Antibody Fv variants against the bacterial UPF0235 protein YggU

The starting design was an antibody Fv that sat on YggU with both its heavy chain (HC) and light chain (LC) touching helices and neighbouring loops. All structures and binding effects described here were predicted, and none was observed experimentally.

Target: MTRCEDGLVLRLYIQPKASRDSIVGLHGDEVKVAITAPPVDGQANSHLIKFLGKQFRVAKSQIVIEKGELGRHKQVKIIHPQQIPPEITALTE

Starting design: VH: QVQLVQSGAEVKKPGASVKVSCKAFGYTSTGYYHHWVRQAPGQGLEWVGSIRFSDGDTNYAQKFQGRVTMTRDTSISTAYMELSRLRSDDTAVYYCAREELSPGYKMIWGQGTMVTVSS VL: DIQMTQSPSSVSASVGDRVTIACRASESVGYSLNWYQQRPGKAPQLLIYAASYLQSGVPSRFSGSGSGTDFTLTINSLQPEDFATYYCQQDYSEPRTFGGGTKLEIK

Co-folded model of the target and the binder:
């Protein structure tokens, strides 16, 4: 997890088909994020971006998947987050 | 790389319905939304609504609620917008646009479909 | 719905000029503000997203700034191909809404 001048860069491990959407916690050196969407035809990515947009209070255009578009390991930038979830704040120290 | 091709121009009478198609060509991304935006002659841009292509989840501007239906057919990579109970002030070019969210933010636009509603 | 107000509605300028277009939102949209260019007879094209990020392939003479309710598009060293109408658009909340447009005319 890296703070930069215009946002926050996260390394995520994505668990699809979960019972609810949540920021679970650390999974190795990554943040585990559970989402309810199946891993089919990009459903996971569009659902993840919507979920993160709500969590950080930003538009979808402010969430950039920098690496790992097709996998469960993703590098994601949140541009100018309007809020930071407590789960993420605790990890950025 | 991705191109959006829309169906041809339509001339309709008041009270009718129109269905515009928007077919994507080229290799697909993993997740995206389709948006519909219209522009009356000599006027600005107006967002009509969107559909999440993966599951068909829709969101419509309140102005069109009850008159617009957006659907998609994933097997042919095609999005549709149907507008009912047409009036003369629905005369506009209707654009589809594909919002791709990775690897970076991108908007890809169709060529537009002129819909003319005349009595 | 969030109302987007653009000014001016039109501007005449010469090649090489600097042009500034303003956009105001009726309530805060944070940084969730996009700029579009529409050339006559063409579909709109995204120029800038997230207030200040240039879309790939957009010349560096375009820049965006602002946050909250007040935003600016700047075109440095205006070129003949920049003759177009420019729209701001918020994507913070749905319905997404556009400004009324600014028609840029080359003197």
């Amino acid at each position: 997890m890296t703070r930069c001048e215009d946002g926050l860069v996260l390394r995520l491990y994505i668990q699809p088909k979960a019972s609810r959407d949540s920021i679970v916690g650390l999974h190795g050196d990554e943040v585990k994020v559970a989402i309810t969407a199946p891993p089919v035809d990009g459903q996971a990515n569009s659902h993840l971006i919507k979920f993160l947009g709500k969590q950080f209070r930003v538009a979808k255009s402010q969430i950039v998947i920098e690496k790992g578009e097709l996998g469960r390991h993703k590098q994601v930038k949140i541009i100018h987050p309007q809020q930071i979830p407590p789960e993420i704040t605790a990890l950025t120290e | 790389q991705v191109q959006l091709v829309q169906s041809g121009a339509e001339v309709k009478k008041p009270g009718a319905s129109v269905k515009v198609s928007c077919k994507a060509f080229g290799y697909t991304s993993t997740g995206y939304y389709h948006h519909w935006v219209r522009q009356a002659p000599g006027q600005g841009l107006e967002w009509v609504g969107s559909i999440r292509f993966s599951d068909g989840d829709t969101n419509y501007a309140q102005k069109f609620q009850g008159r617009v239906t957006m659907t998609r057919d994933t097997s042919i990579s095609t999005a549709y917008m149907e507008l009912s109970r047409l009036r003369s002030d629905d005369t506009a070019v209707y654009y589809c646009a594909r919002e791709e969210l990775s690897p970076g933010y991108k908007m890809i636009w169709g060529q537009g479909t002129m819909v003319t509603v005349s009595s | 719905d969030i109302q987007m107000t653009q000014s001016p509605s039109s501007v005449s300028a010469s090649v090489g000029d600097r042009v500034t277009i303003a956009c105001r939102a009726s309530e805060s949209v944070g940084y969730s503000l996009n700029w579009y260019q529409q050339r006559p007879g063409k579909a709109p094209q995204l120029l800038i997203y997230a207030a200040s990020y240039l879309q790939s392939g957009v010349p560096s003479r375009f820049s965006g700034s602002g946050s909250g309710t007040d935003f600016t598009l700047t075109i440095n060293s205006l070129q003949p191909e920049d003759f177009a109408t420019y729209y701001c658009q918020q994507d913070y909340s749905e319905p997404r809404t556009f400004g009324g447009g600014t028609k840029l005319e080359i003197k």

Numbering ran sequentially along each chain, and residues without an HC or LC prefix belonged to the target. HC Tyr33 and HC Leu101 covered Ser46, Ile49 and Lys60 between them, and HC Asp57 formed a salt bridge with Lys50. The LC reached Ser61, Gln62, Asp6, Ile79 and His80. Like charges met where HC Arg52 approached Lys50 and LC Arg96 approached Lys60. Each trial was compared with the template, the best design up to that point.

Trial 1 put threonine in place of HC Ser102 and aspartate in place of LC Glu94; the Fv was now predicted to bind more readily. The threonine, in CDR-H3, still lay against Ile65 and Glu69 and added a hydrogen bond to Glu69, perhaps because branching steadied its hydroxyl. The shorter aspartate lost a marginal contact with Lys60. Neither mutation was isolated, and both entered the template.

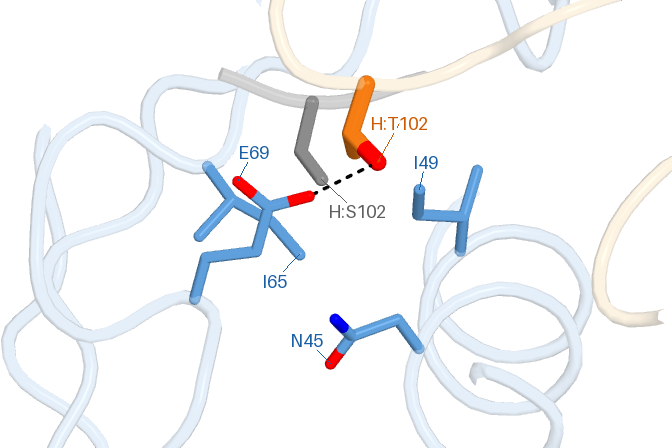
Threonine (orange) in place of HC Ser102 (gray), with target Ile49, Ile65 and Glu69 (blue). These views use one predicted model apiece and draw its polar contacts as dashes; only those that persist from model to model count as bonds in the text.

In trial 2, introducing aspartate in place of HC Gly31 raised predicted affinity. This CDR-H1 glycine had offered only a backbone hydrogen bond to Ser46. Aspartate nestled against Gly42, Gln43, Asn45 and Ser46, bonding to the Ser46 side chain and the backbone of Asn45 and Ser46. It probably capped the start of the helix, where exposed amides suit a carboxylate. The mutation was kept.

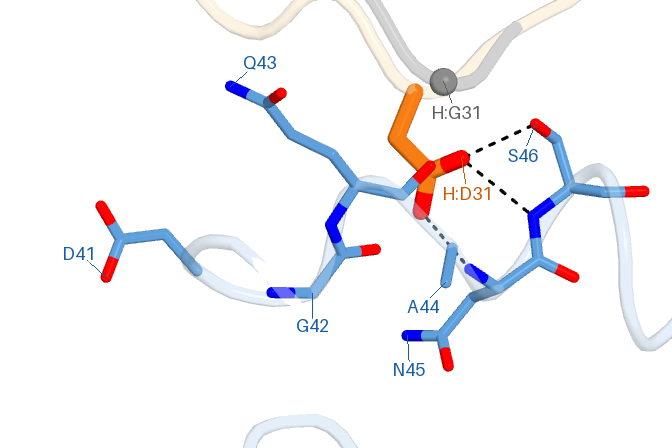
Aspartate in place of HC Gly31, with Gly42, Gln43, Asn45 and Ser46.

In trial 3, aspartate in place of LC Ala50 and leucine in place of LC Tyr92 greatly weakened predicted binding. The alanine had rested against Gln62 and the tyrosine against Arg57. The variant could not be placed reliably, so burial of a charge and loss of the ring were only possible explanations.

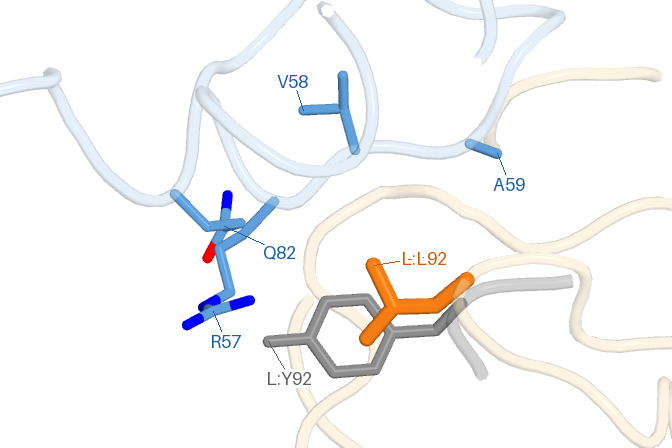
Leucine in place of LC Tyr92, overlaid on the template's pose beside Arg57.

Trial 4 put tyrosine in place of HC Asp31, and modelled engagement with the target faded sharply. Tyrosine found no stable contact to replace the hydrogen bonds at Asn45 and Ser46, and HC Arg52 lost His47. The bulky ring presumably could not cap the helix.

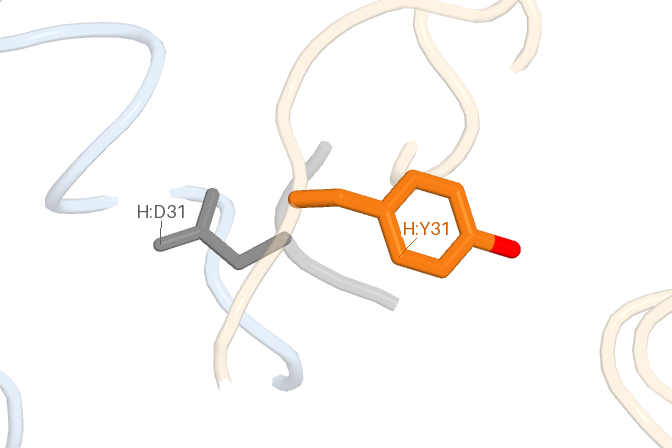
Tyrosine in place of HC Asp31, with the template overlaid on the new pose.

In trial 5, tyrosine in place of HC Asp31 with serine in place of HC Thr102 was predicted to make a far looser binder than the template. Tyrosine again made no stable contact, while serine only grazed Ile65 and Glu69 and lost the hydrogen bond. Since tyrosine alone had been so costly, serine's share was uncertain.

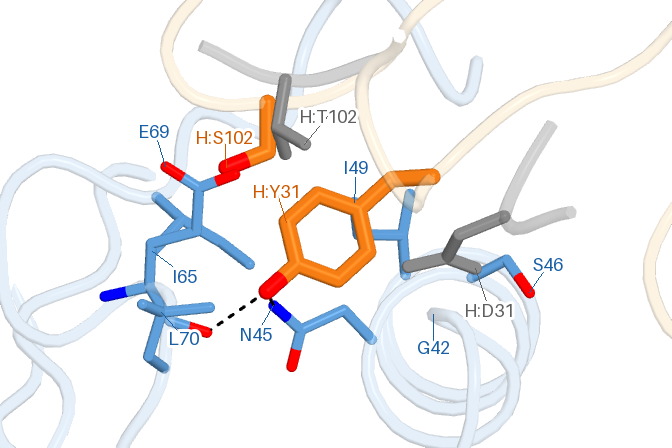
Tyrosine in place of HC Asp31 and serine in place of HC Thr102, with Ser46, Ile65 and Glu69.

Trial 6 put methionine in place of HC His34 and tryptophan in place of LC Arg96; the Fv was now expected to bind more readily. Neither histidine nor methionine held the target. Tryptophan, in CDR-L3, merely brushed Lys60 but removed the positive charge beside it, and HC Glu99 gained a salt bridge to that lysine. Lys50 switched partners from HC Asp57 to LC Asp94. Relief of repulsion was a plausible cause, though not tested separately, and both mutations were carried forward.

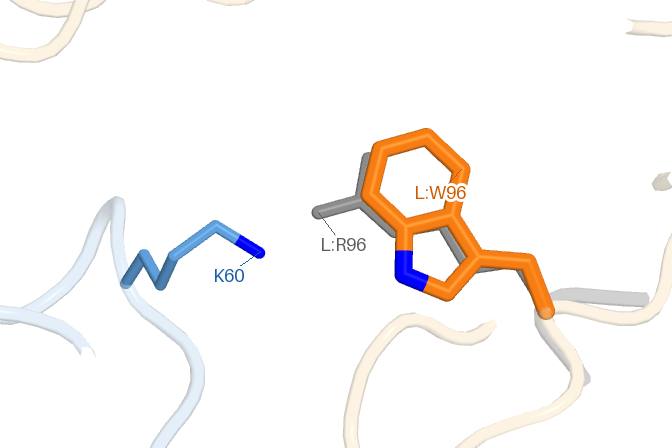
Tryptophan in place of LC Arg96, with Lys60.

In trial 7, introducing asparagine in place of both HC Asp31 and HC Asp55 lowered predicted affinity. HC Asn31 still bonded to Ser46 but lost Gly42, Gln43 and Asn45, consistent with a neutral amide capping the helix less well. HC Asn55 gave up only a faint contact with His47.

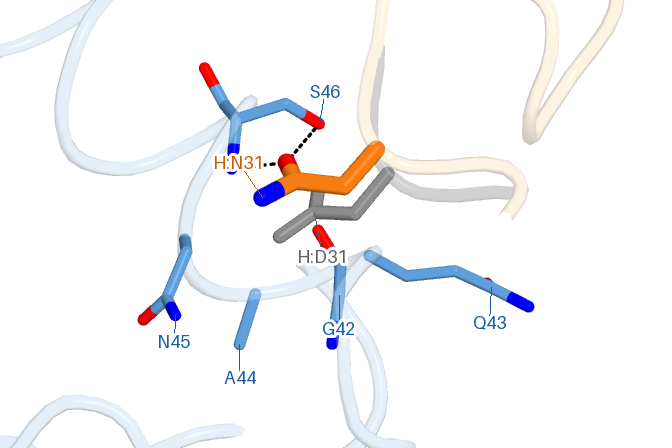
Asparagine in place of HC Asp31, with Gly42 through Ser46.

In trial 8, arginine in place of HC Tyr32 and methionine in place of HC Leu101 severely weakened computed binding. Arginine exchanged a glancing contact with Ser46 for a salt bridge to Glu69. Methionine kept Ile49 and Lys60 but lost Ser46, and HC Tyr33 and HC Arg52 also gave up contacts there. The new charge pair apparently could not offset a poorer fit along the helix.

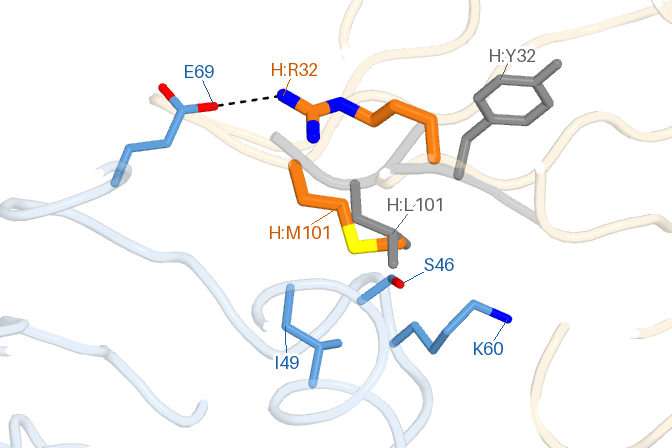
Methionine in place of HC Leu101 and arginine in place of HC Tyr32, with Ser46, Ile49, Lys60 and Glu69.

Trial 9 put leucine in place of LC Tyr31 and threonine in place of LC Tyr53, and predicted engagement fell steeply. The first ring had lain against His80, while the second had covered Ile79 and bonded to Asp6. Leucine only skimmed Ala59 and Gln62, threonine made no lasting contact, and the Fv shifted, suggesting that one or both rings anchored this edge.

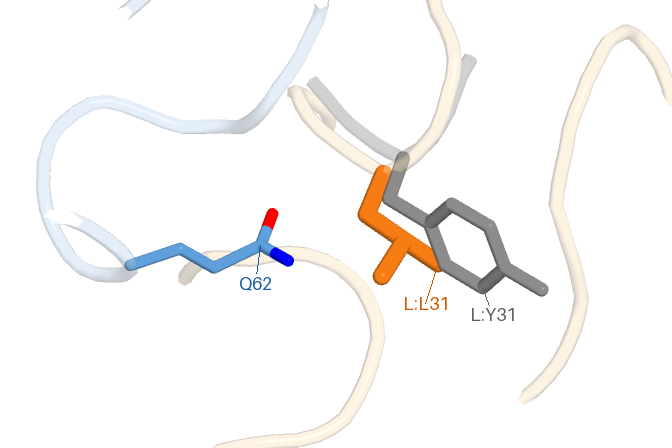
Leucine in place of LC Tyr31 beside Gln62, with the template overlaid on the new pose.

In trial 10, arginine in place of both LC Ser32 and LC Tyr92 was expected to make a much looser binder. The serine had bonded to Gln62 and the Ala59 backbone, and the tyrosine had leaned on Arg57. No dependable arrangement emerged, but long cationic side chains may have been crowded or repelled near Arg57 and Lys60.

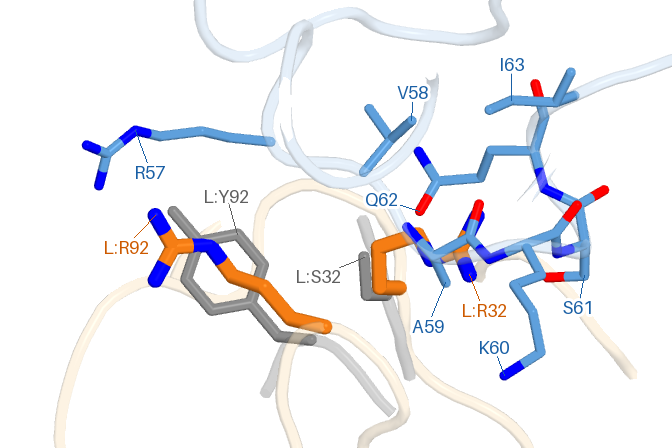
Arginine in place of LC Ser32 and LC Tyr92, overlaid on the template's pose beside Arg57 through Ile63.

Trial 11 put isoleucine in place of LC Gly30 and threonine in place of LC Tyr53; the Fv was now predicted to bind far less readily. The glycine had scarcely reached Gln82, whereas the tyrosine had held Asp6 and Ile79. The variant's position was uncertain. As in trial 9, the missing tyrosine was a possible cause, but it was not changed alone.

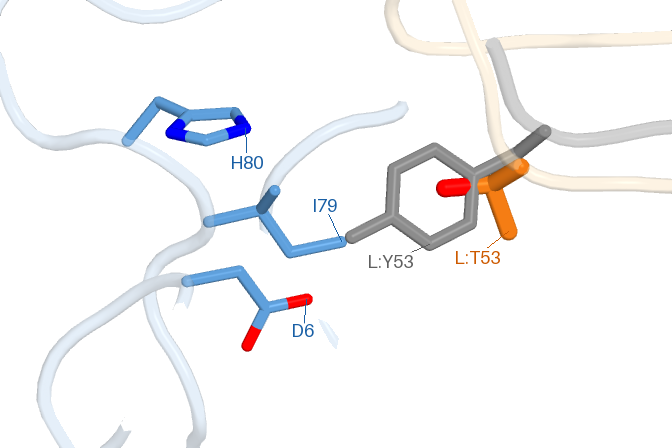
Threonine in place of LC Tyr53, with Asp6, Ile79 and His80.

In trial 12, introducing glutamine in place of HC His35 kept predicted affinity about the same. Both side chains only grazed Lys60, which probably explained the tolerance. LC Tyr92 gained a hydrogen bond to Arg57 without evident benefit, and the template retained histidine.

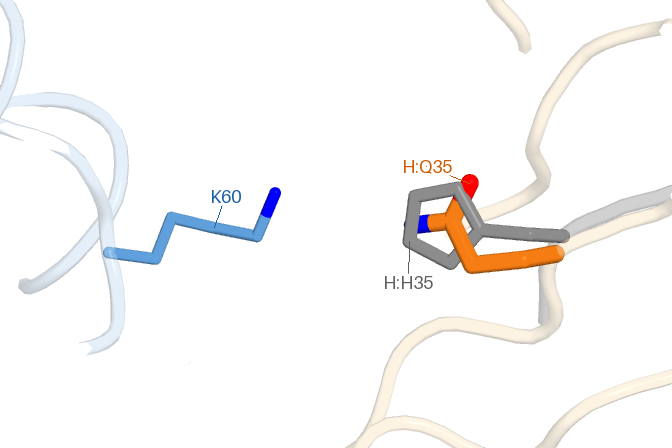
Glutamine in place of HC His35, with Lys60.

In trial 13, tyrosine in place of HC Arg52 and aspartate in place of HC Glu99 greatly weakened modelled binding. The tyrosine, in CDR-H2, kept Ser46 and bonded to the Gln43 backbone but lost arginine's hold on His47. Aspartate preserved the salt bridge to Lys60, although HC Leu101 no longer touched that lysine. Either the lost His47 contacts or the shorter acid could have been responsible.

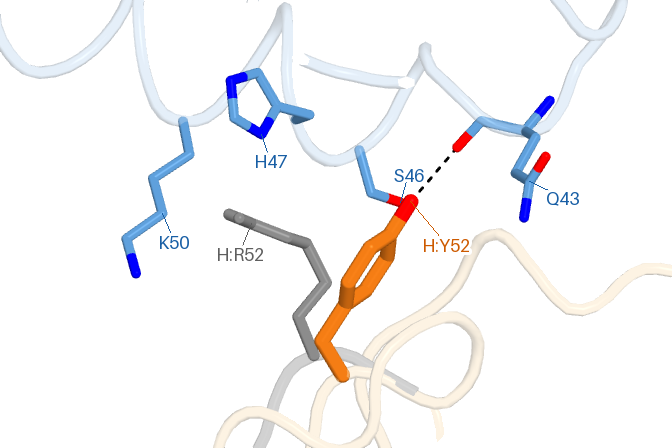
Tyrosine in place of HC Arg52, with Gln43, Ser46, His47 and Lys50.

Trial 14 put leucine in place of HC Tyr105, and predicted engagement faded. Leucine met Ser61 as tyrosine had, but LC Tyr49 lost Ser61 and HC Leu101 lost Ser46. The broad ring may therefore have braced neighbouring side chains.

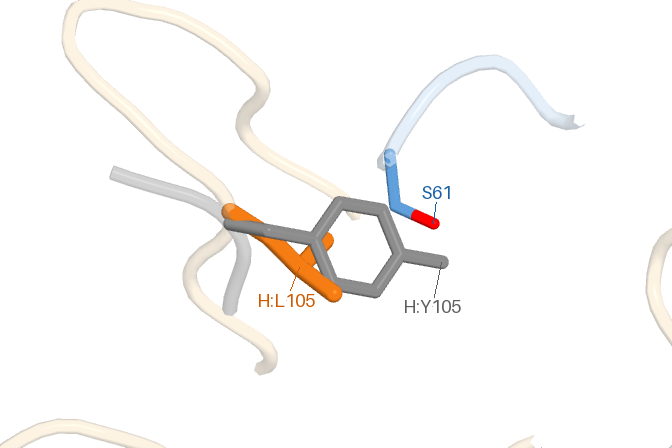
Leucine in place of HC Tyr105, with Ser61.

In trial 15, asparagine in place of both LC Gly30 and LC Tyr49 was computed to make a far looser binder. LC Asn30 pressed on Gln82, which glycine had barely reached, and bonded to the His80 backbone. In the framework, LC Asn49 replaced ring packing against Ser61 with a hydrogen bond to its backbone. These contacts did not readily explain so large a loss, though polar bonds may have substituted poorly for an aromatic surface.

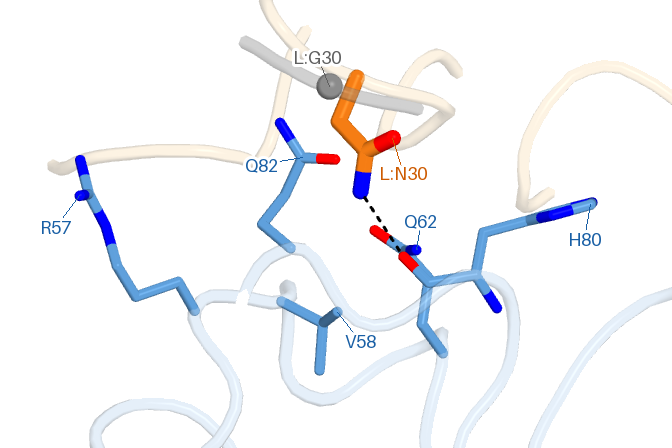
Asparagine in place of LC Gly30, with His80 and Gln82.

Trial 16 put aspartate in place of both HC Tyr33 and LC Tyr31; the Fv was now expected to bind much less readily. The HC ring had spanned Ser46 and Lys60 and bonded to the Ser46 backbone, while the LC ring had met His80. Short acids probably could not fill these spaces, although the complex was too uncertain to confirm this.

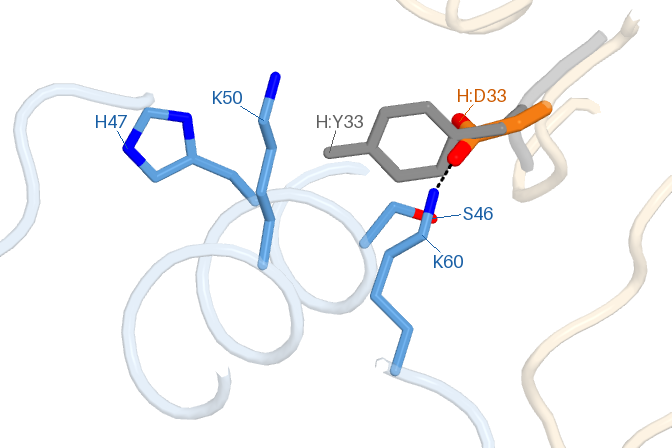
Aspartate in place of HC Tyr33, with Ser46, Lys50 and Lys60.

In trial 17, introducing lysine in place of both HC Tyr33 and LC Asp91 sharply lowered predicted affinity. This removed the ring over Ser46 and Lys60 and the acid against Ala59. The new contacts could not be established, but repulsion from Lys50 and Lys60 was plausible.

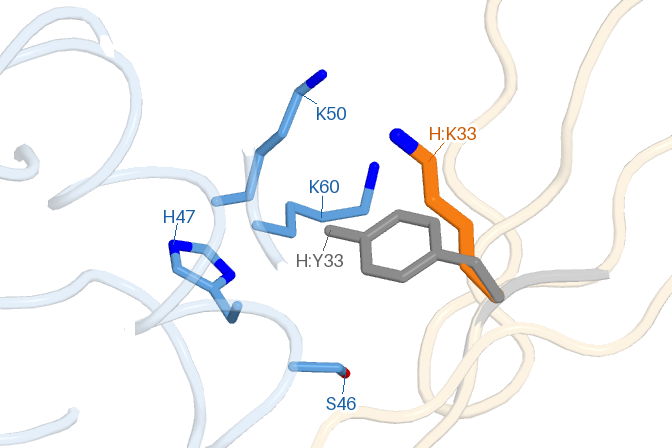
Lysine in place of HC Tyr33, overlaid on the template's pose beside Ser46, Lys50 and Lys60.

The best design was the template from trial 6, predicted to bind far better than the start. It carried HC Asp31, HC Met34, HC Thr102, LC Asp94 and LC Trp96.

Final design: VH: QVQLVQSGAEVKKPGASVKVSCKAFGYTSTDYYMHWVRQAPGQGLEWVGSIRFSDGDTNYAQKFQGRVTMTRDTSISTAYMELSRLRSDDTAVYYCAREELTPGYKMIWGQGTMVTVSS VL: DIQMTQSPSSVSASVGDRVTIACRASESVGYSLNWYQQRPGKAPQLLIYAASYLQSGVPSRFSGSGSGTDFTLTINSLQPEDFATYYCQQDYSDPWTFGGGTKLEIK

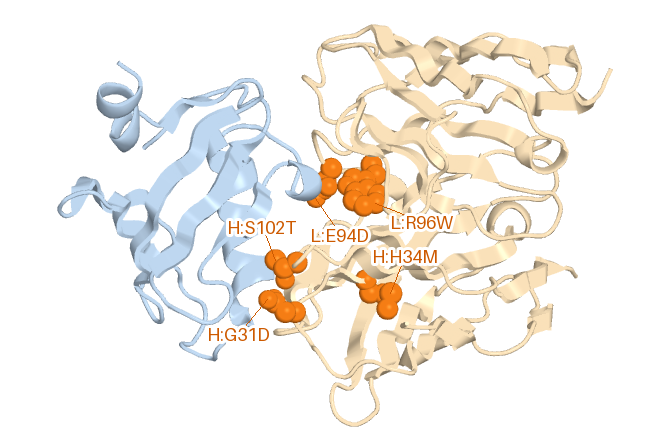
The final complex, with the target pale blue, the Fv pale orange and side chains differing from the start as orange spheres.

The predictions most clearly favored a short acid, HC Asp31, beside Asn45 and Ser46, and an aromatic ring, HC Tyr105, against Ser61. Paired mutations gave less direct support to HC Tyr33, HC Arg52 and HC Leu101 around Ser46, and to the small hydroxyl side chains of HC Thr102 at Glu69 and LC Ser32 at Gln62. They likewise favored tyrosines at LC positions 31, 49, 53 and 92, the acids HC Glu99 and LC Asp94 facing Lys60 and Lys50, and a neutral residue at LC position 96. The predictions argued against adding positive charge near Arg57 and Lys60, placing a bulky ring at HC position 31, or trading interface tyrosines for smaller or charged side chains.